# A minibinder against 4-carboxymuconolactone decarboxylase

The target is 4-carboxymuconolactone decarboxylase, a bacterial enzyme. The site lies on its N-terminal helices and the adjoining loops.

Target sequence: MNKDMFDKGLDIRRSVLGDAYVDRALANMNAFNKPLQELVTQYCWGEVWGREGLSRRDRSLLNLGMIAILNRSHELKAHVRGALNNGLSREEIREVLLQVAIYGGVPAAVDSFRIAGEAFAEIDAEKPGKSATKSKGSKPAKPKAKGGKG

The starting design is a 94-residue minibinder that faces this site with a β-sheet and nearby loops.

Starting sequence: DKERFRVLEDPEIQETENGFEIEVYQLGSYLFIKFARKDDPDDYAFNSYKFDKDDKLEFVSKDGPLPVNFTVEAYYGDDGERYVTIDTSNLDKR

Predicted complex (target, then binder):
């Protein structure tokens, strides 16, 4: 029972936040914080994110607003990347943070804009073929999912 | 050349013959292995694996600055406990 919910939760967590961020969180796990990681993985990711009532995209949009108001900078950066993975554009993220300025307060929004900018810069630095040509060759920005590329 | 470690329920530190600290533990179907240098615990490798329906181990992902690739084999011992055999000899190259 807990095994199935944990497996489902971790699969969802990796698909939303990306393997690198999840692995780092798990690498910092110890006996003291293990129960929190199990709770988060099973209930947050397995149960709530796994429900069909809101899409993962809509859940990311809602989460950005709540996390920005709670002033949780490390969580916000992870969820900005997660929102992009779930199909939000950078322009839509901007609109969420503007809404935060009005209903959550300008200071939270200012900090959130800085954190989102940091996330975008980190993501842009990961792309192959930028001006520094650090990675091997330039590849298209994204492979297309349909079409069955080999 | 290979070392045997018991798979635990908690991330508990064990030591390899060549001086690394290792944690080997399972949550759900996921097996986690963390290596770190005793003299620099921030220099670590974290590998994630998942047991499939036939109890075979599949690599999922890795994290950490320590550039480690190793072969992992899992099995049940005569005591009914799960163990892994890990080739740790390549850890000295870096």
């Amino acid at each position: 029972m807990n095994k199935d919910m944990f497996d489902k939760g971790l699969d969802i967590r990796r698909s939303v936040l990306g393997d690198a961020y999840v692995d780092r969180a798990l690498a910092n796990m110890n006996a003291f914080n293990k129960p929190l990681q199990e709770l988060v993985t099973q209930y947050c990711w397995g149960e709530v994110w796994g429900r069909e009532g809101l899409s993962r995209r809509d859940r990311s949009l809602l989460n950005l607003g709540m996390i920005a108001i709670l002033n949780r900078s490390h969580e916000l950066k992870a969820h900005v990347r997660g929102a992009l993975n779930n199909g939000l554009s950078r322009e839509e993220i901007r609109e969420v943070l503007l809404q935060v300025a009005i209903y959550g307060g300008v200071p939270a929004a200012v900090d959130s804009f800085r954190i989102a900018g940091e996330a975008f810069a980190e993501i842009d630095a990961e792309k192959p073929g930028k001006s520094a040509t650090k990675s091997k060759g330039s590849k298209p920005a994204k492979p297309k999912a349909k079409g069955g590329k080999g | 050349d290979k070392e045997r470690f018991r798979v635990l329920e908690d991330p508990e530190i064990q030591e390899t013959e060549n001086g690394f600290e290792i944690e080997v533990y399972q949550l759900g179907s996921y097996l986690f292995i963390k290596f770190a240098r005793k003299d620099d615990p921030d220099d670590y490798a974290f590998n994630s694996y998942k047991f499939d329906k036939d109890d075979k181990l599949e690599f999922v992902s890795k994290d950490g600055p320590l550039p480690v690739n190793f072969t992992v084999e899992a099995y049940y011992g005569d005591d009914g406990e799960r163990y892994v055999t890990i080739d740790t000899s390549n850890l000295d190259k870096r």

All structures and binding outcomes here are computed predictions, with no experiment behind them. Each mutant is made from and compared with the reference, the best design so far. Mutations are always in the binder, and target residues are marked as such.

## The face of the sheet

The first mutant combines L27Q, Y30R and V60T. L27 packs against target F6, M29 and K34, Y30 lies on target L10 and hydrogen-bonds to target D11, and V60 rests on target R14. The modelled interface deteriorates, and no reliable pose emerges. All three replacements are more polar, so lost hydrophobic packing is a plausible cause.

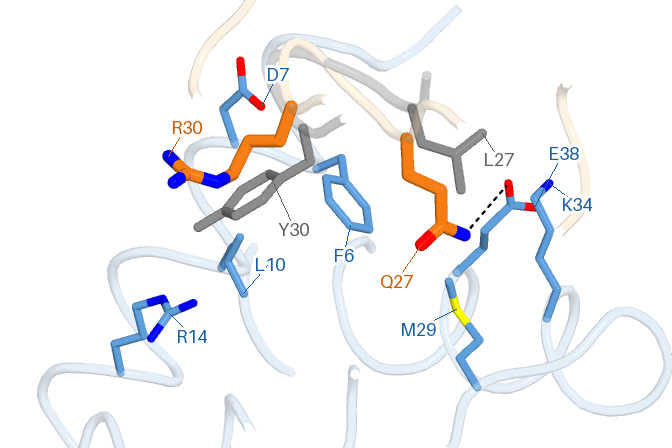
L27Q and Y30R near target F6, L10, M29 and K34, with old side chains gray, new ones orange and target residues blue. Here and below, any dashes link polar atoms that lie close in one sampled model; the text follows the consensus of the predictions, so the two can differ.

Y25L and F46E replace two aromatics: Y25 touches target M29, and F46 spans target D23, L26 and A27. The predicted effect is strongly negative, leaving the binder's placement uncertain. A glutamate in place of the ring would probably sit badly beside target D23, though Y25L may contribute.

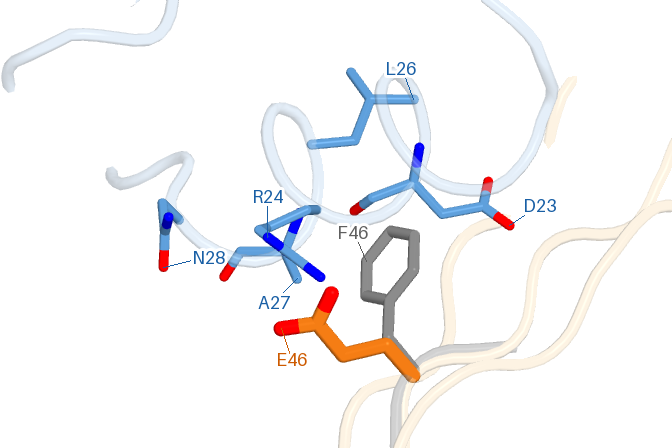
F46E, laid onto the reference pose, beside target D23, L26 and A27.

Next come P11I, F46V and D63W. Loop residue P11 meets target M29 and N30, F46 covers target L26 and its neighbours, and D63 lies against target D23. The modelled interface deteriorates sharply, with no dependable pose. Valine may be too short to stand in for the ring, but the three effects cannot be separated.

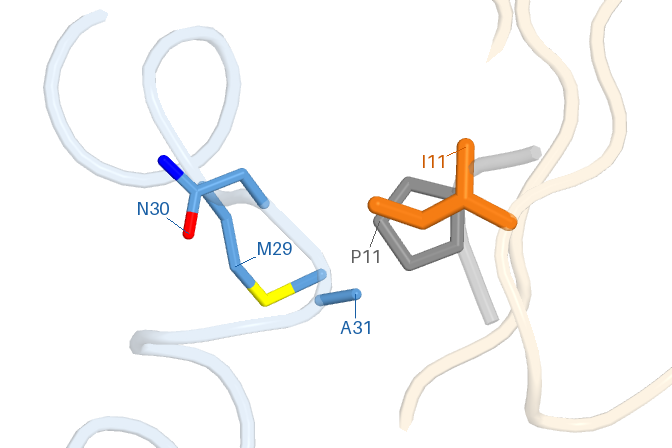
P11I beside target M29, N30 and A31.

L27A, S29T and F32L alter L27 on target F6 and M29, S29 with its hydrogen bonds to target D7, and F32 on target L26. Here the predicted effect is large and negative, and the model cannot settle on a pose. Shrinking two hydrophobic side chains likely leaves gaps.

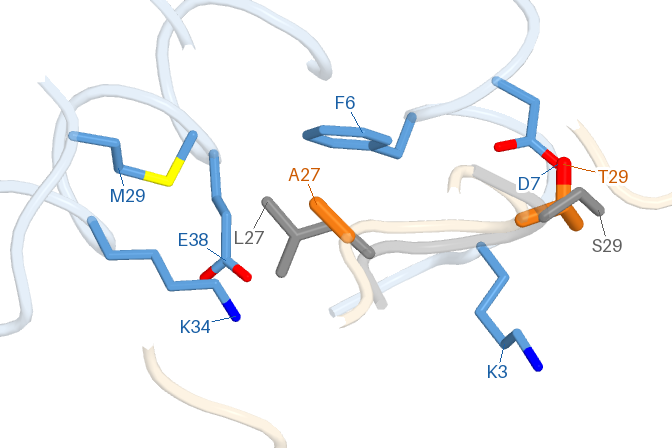
L27A and S29T with target K3, F6, D7 and M29.

Y25K and K62P change the tyrosine on target M29 and a lysine that only grazes target D23. The modelled interface deteriorates. K25 still packs on target M29 and adds hydrogen bonds to the backbone of target L26, A27 and M29, while P62 remains marginal. These contacts do not explain the loss, but proline, lacking a backbone NH, may disturb its strand.

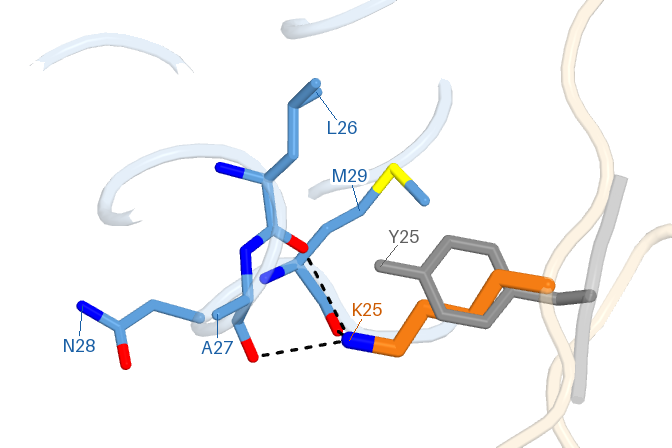
Y25K near target L26, A27 and M29, with the old binder laid onto the new pose.

F32N, F46M and D63W replace both phenylalanines on target L26, plus the aspartate against target D23. The predicted effect is heavily negative, and no trustworthy pose results. Removing both rings probably leaves that leucine poorly covered.

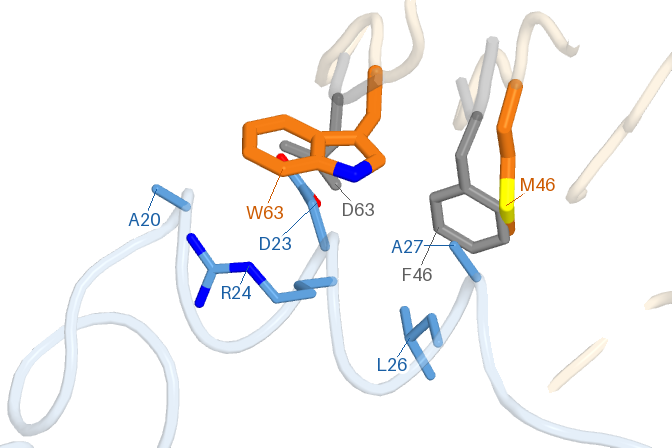
D63W and F46M near target D23, R24, L26 and A27.

## The sheet's edge and the loops

In E9D and S61G, the old glutamate makes a backbone hydrogen bond to target K34, and the serine hydrogen-bonds to target R14 and D23 while touching target D19. The modelled interface improves, and this mutant becomes the reference. D9 keeps the backbone bond, but G61 merely brushes target D23. Elsewhere, L27 reaches target M1, D63 gains target R24 and A27, and P11 leaves target M29. The added packing may outweigh the lost hydrogen bonds, though neither mutation can be credited alone.

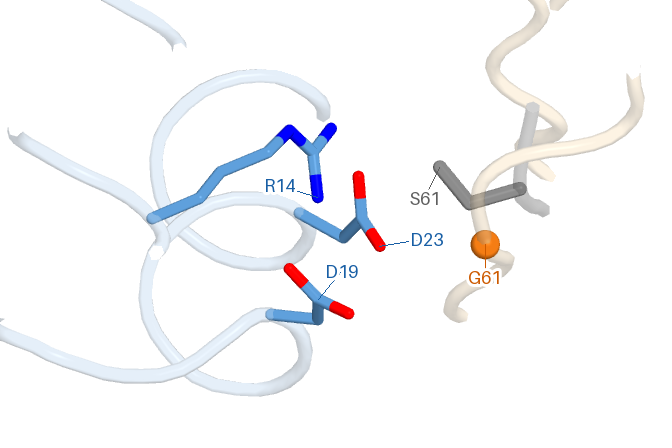
S61G opposite target R14, D19 and D23.

D10T comes with E58K and P65Y. D10 packs on target K34 and forms a salt bridge with it, while the other two have no lasting target contact. The predicted effect is positive, so all three are carried forward. The pose shifts, T10 keeps the packing without the salt bridge, and D63 loses target A27. K58 and Y65 make no steady contact either, leaving the gain unexplained.

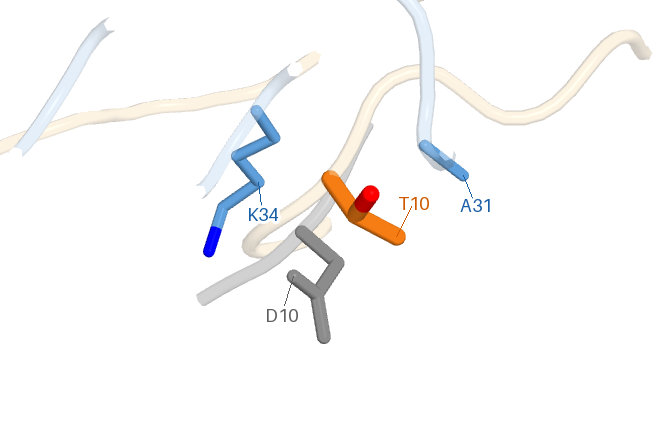
D10T beside target A31 and K34.

The next mutant carries G61S, K62E and Y76F. G61 skims target D23, the backbone of K62 now hydrogen-bonds to that aspartate, and Y76 has no steady contact. The modelled interface deteriorates. S61 recovers its original contacts and E62 keeps the backbone bond, but the pose moves and D63 loses target R24. Extra negative charge near target D23 may be responsible.

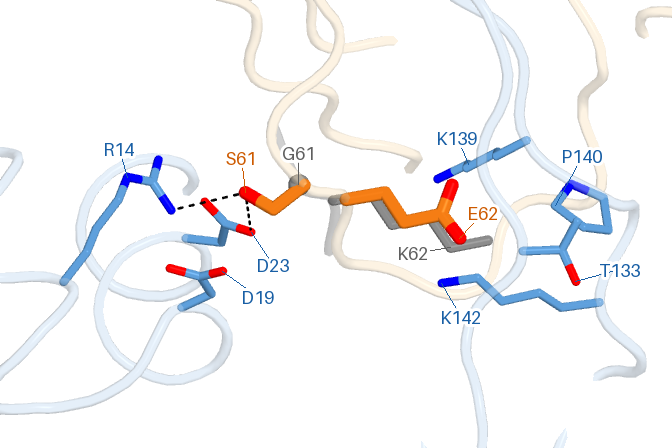
K62E and G61S with target R14, D19 and D23, the old binder laid onto the new pose.

G28F, Y30M and K62R affect a loop glycine lightly touching target M1, K3, F6 and D7, the tyrosine on target L10 and D11, and the lysine whose backbone bonds to target D23. The predicted effect is severely negative, with no credible pose. A ring may crowd that loop, and methionine lacks the tyrosine's hydroxyl.

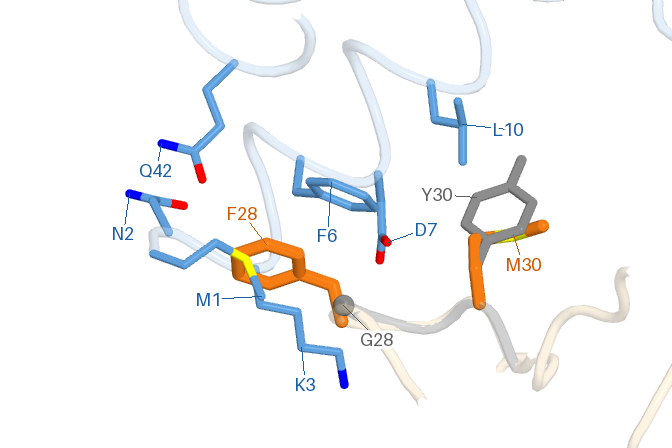
G28F and Y30M, laid onto the reference pose, near target K3, F6, D7 and L10.

K56N, G61S and D63L come together. K56 has no stable contact, G61 hardly meets target D23, and D63 packs on target D23 and R24, forming a salt bridge with the latter. The modelled interface improves, making this the new reference. N56 stays clear of the target, S61 again bonds to target R14 and D23, and L63 packs across target A20, D23 and R24. Y25 gains a hydrogen bond to the backbone of target L26, while K62 loses its bond. Leucine plausibly helps by covering the helix and removing a charge beside target D23. G61S has now accompanied both a loss and a gain, so its own value is unclear.

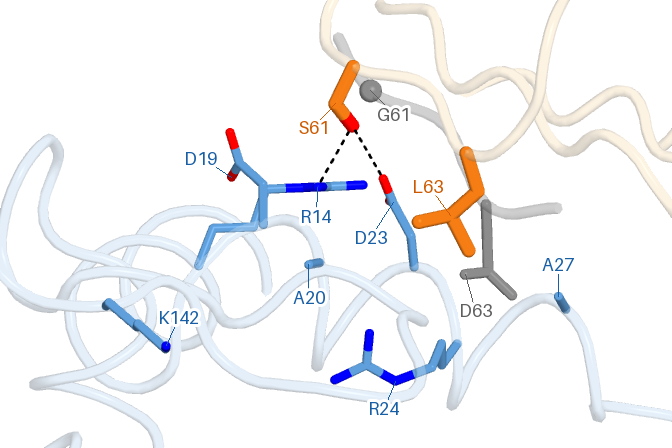
D63L and G61S along target R14, D19, A20, D23 and R24.

## The polar contacts and their neighbours

S29Y and S48N replace two hydrogen-bonding serines: S29 engages target K3 and D7, and S48 engages target R14 and D23. The modelled interface deteriorates badly. N48 keeps both partners, whereas Y29 only packs against its own. The pose shifts, bringing Y30 and K50 to target D7. Losing the hydrogen bonds at position 29 seems the likelier cause.

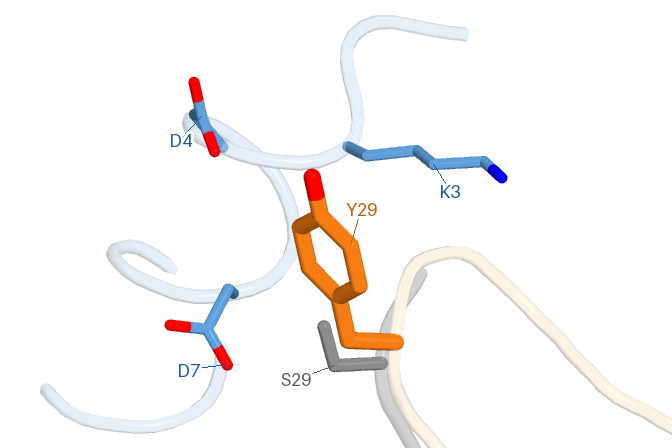
S29Y beside target K3, D4 and D7.

Y30V, F46M and V60L change the tyrosine on target L10 and D11, the ring over target D23, L26 and A27, and the valine on target R14. The predicted effect is strongly negative. V30 loses target D11, M46 loses target L26, and L60 scarcely meets target R14. In the shifted pose, T10 picks up target A31, but S48 no longer bonds to target D23. The replacements apparently fit this surface less closely.

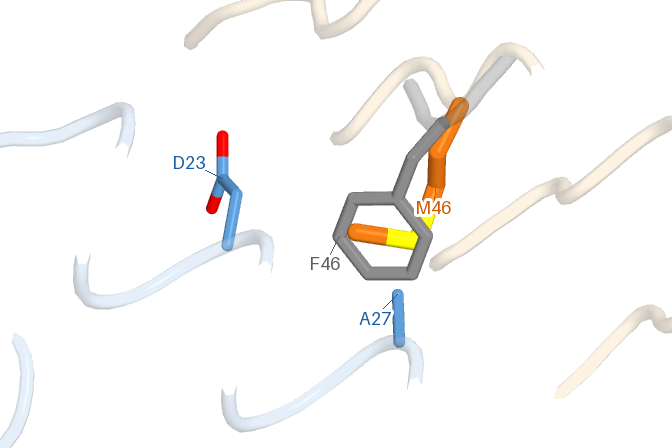
F46M near target D23 and A27, with the old binder laid onto the new pose.

D9Y, T10S and P11A rewrite the loop where D9 and T10 hold target K34 and P11 again packs on target M29 and N30. The modelled interface deteriorates. S10 keeps its packing, but Y9 loses the backbone bond and A11 only grazes target M29. The pose moves, and L63 leaves target A20. The loop may have lost a shape that proline helped to maintain.

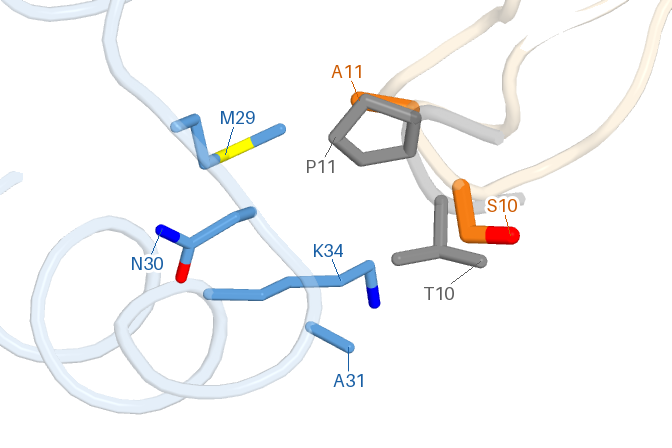
P11A and T10S opposite target M29, N30, A31 and K34.

P11E and S48V replace the proline on target M29 and N30 and the serine bonded to target R14 and D23. The predicted effect is large and negative. E11 keeps target N30 and bonds to the backbone of target A31, but gives up target M29. V48 makes only glancing contact, and V60 loses target R14. Valine offers those charged groups no hydrogen bond, which probably costs much here.

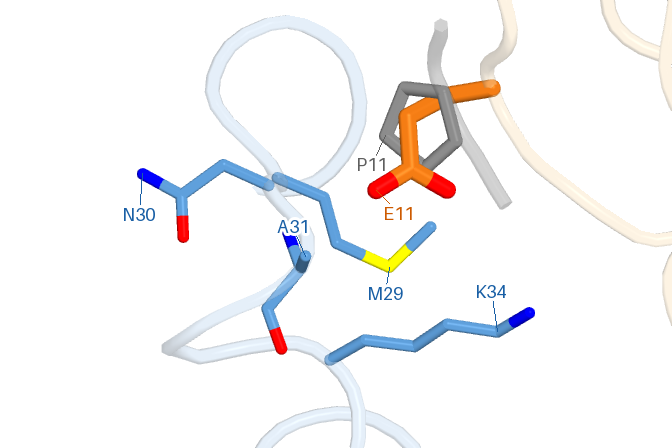
P11E near target M29, N30, A31 and K34.

Y25P, S48G and K50R alter Y25 on target L26 and M29, S48 with its bonds to target R14 and D23, and K50 in its salt bridge with target D11. The modelled interface deteriorates steeply, and no pose is reliable. Proline and glycine both tend to destabilize strands, so the sheet may suffer along with its contacts.

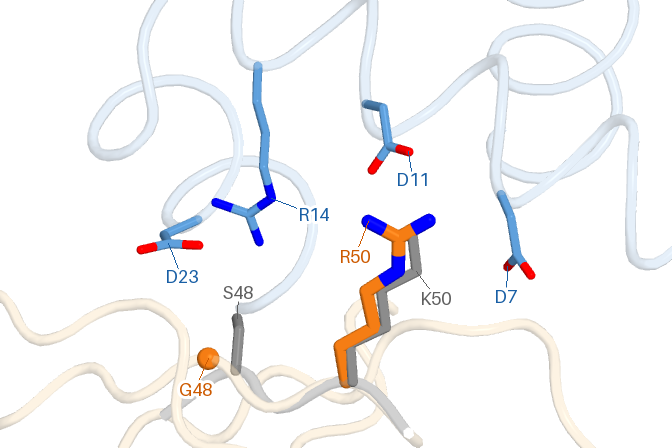
K50R and S48G, laid onto the reference pose, near target D7, D11, R14 and D23.

## The whole interface

The best design is the mutant made with K56N, G61S and D63L. Overall it carries E9D, D10T, K56N, E58K, D63L and P65Y, with position 61 back to serine. Its modelled interface is confident and greatly improved over the start.

Final sequence: DKERFRVLDTPEIQETENGFEIEVYQLGSYLFIKFARKDDPDDYAFNSYKFDKDDNLKFVSKLGYLPVNFTVEAYYGDDGERYVTIDTSNLDKR

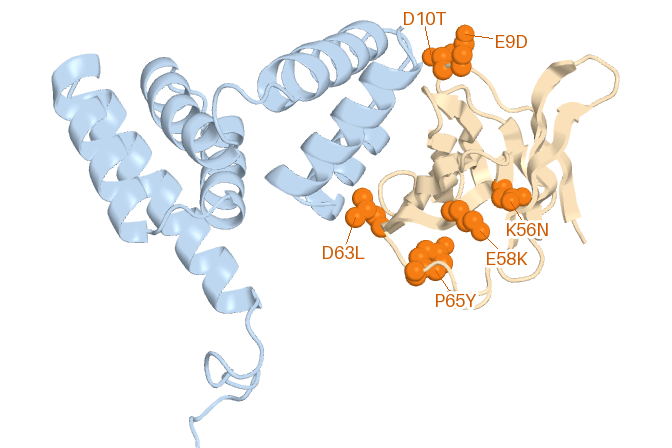
The final complex, with the target pale blue, the binder pale orange and side chains that differ from the start as orange spheres.

Mutations always came in groups, so conclusions about single positions are inferences. The predictions favor a hydrophobic core: rings at binder positions 32 and 46 over target L26, L27 against target F6 and M29, and Y25 and P11 on target M29. Y30 both covers target L10 and bonds to target D11. Leucine at 63 suits the target helix from A20 to R24, and V60 fits against target R14.

Around that core, they favor small hydrogen-bonding side chains: S29 for target K3 and D7, and S48 for target R14 and D23, with S61 a more dispensable partner. K50 supplies a positive charge for target D11, while D9 and T10 hold target K34 without a salt bridge.

The predictions argue against shrinking the core residues or making them polar, adding bulk at 28 or 29, stripping the polar group from 48, placing new acids near target D23, and putting proline into the strands.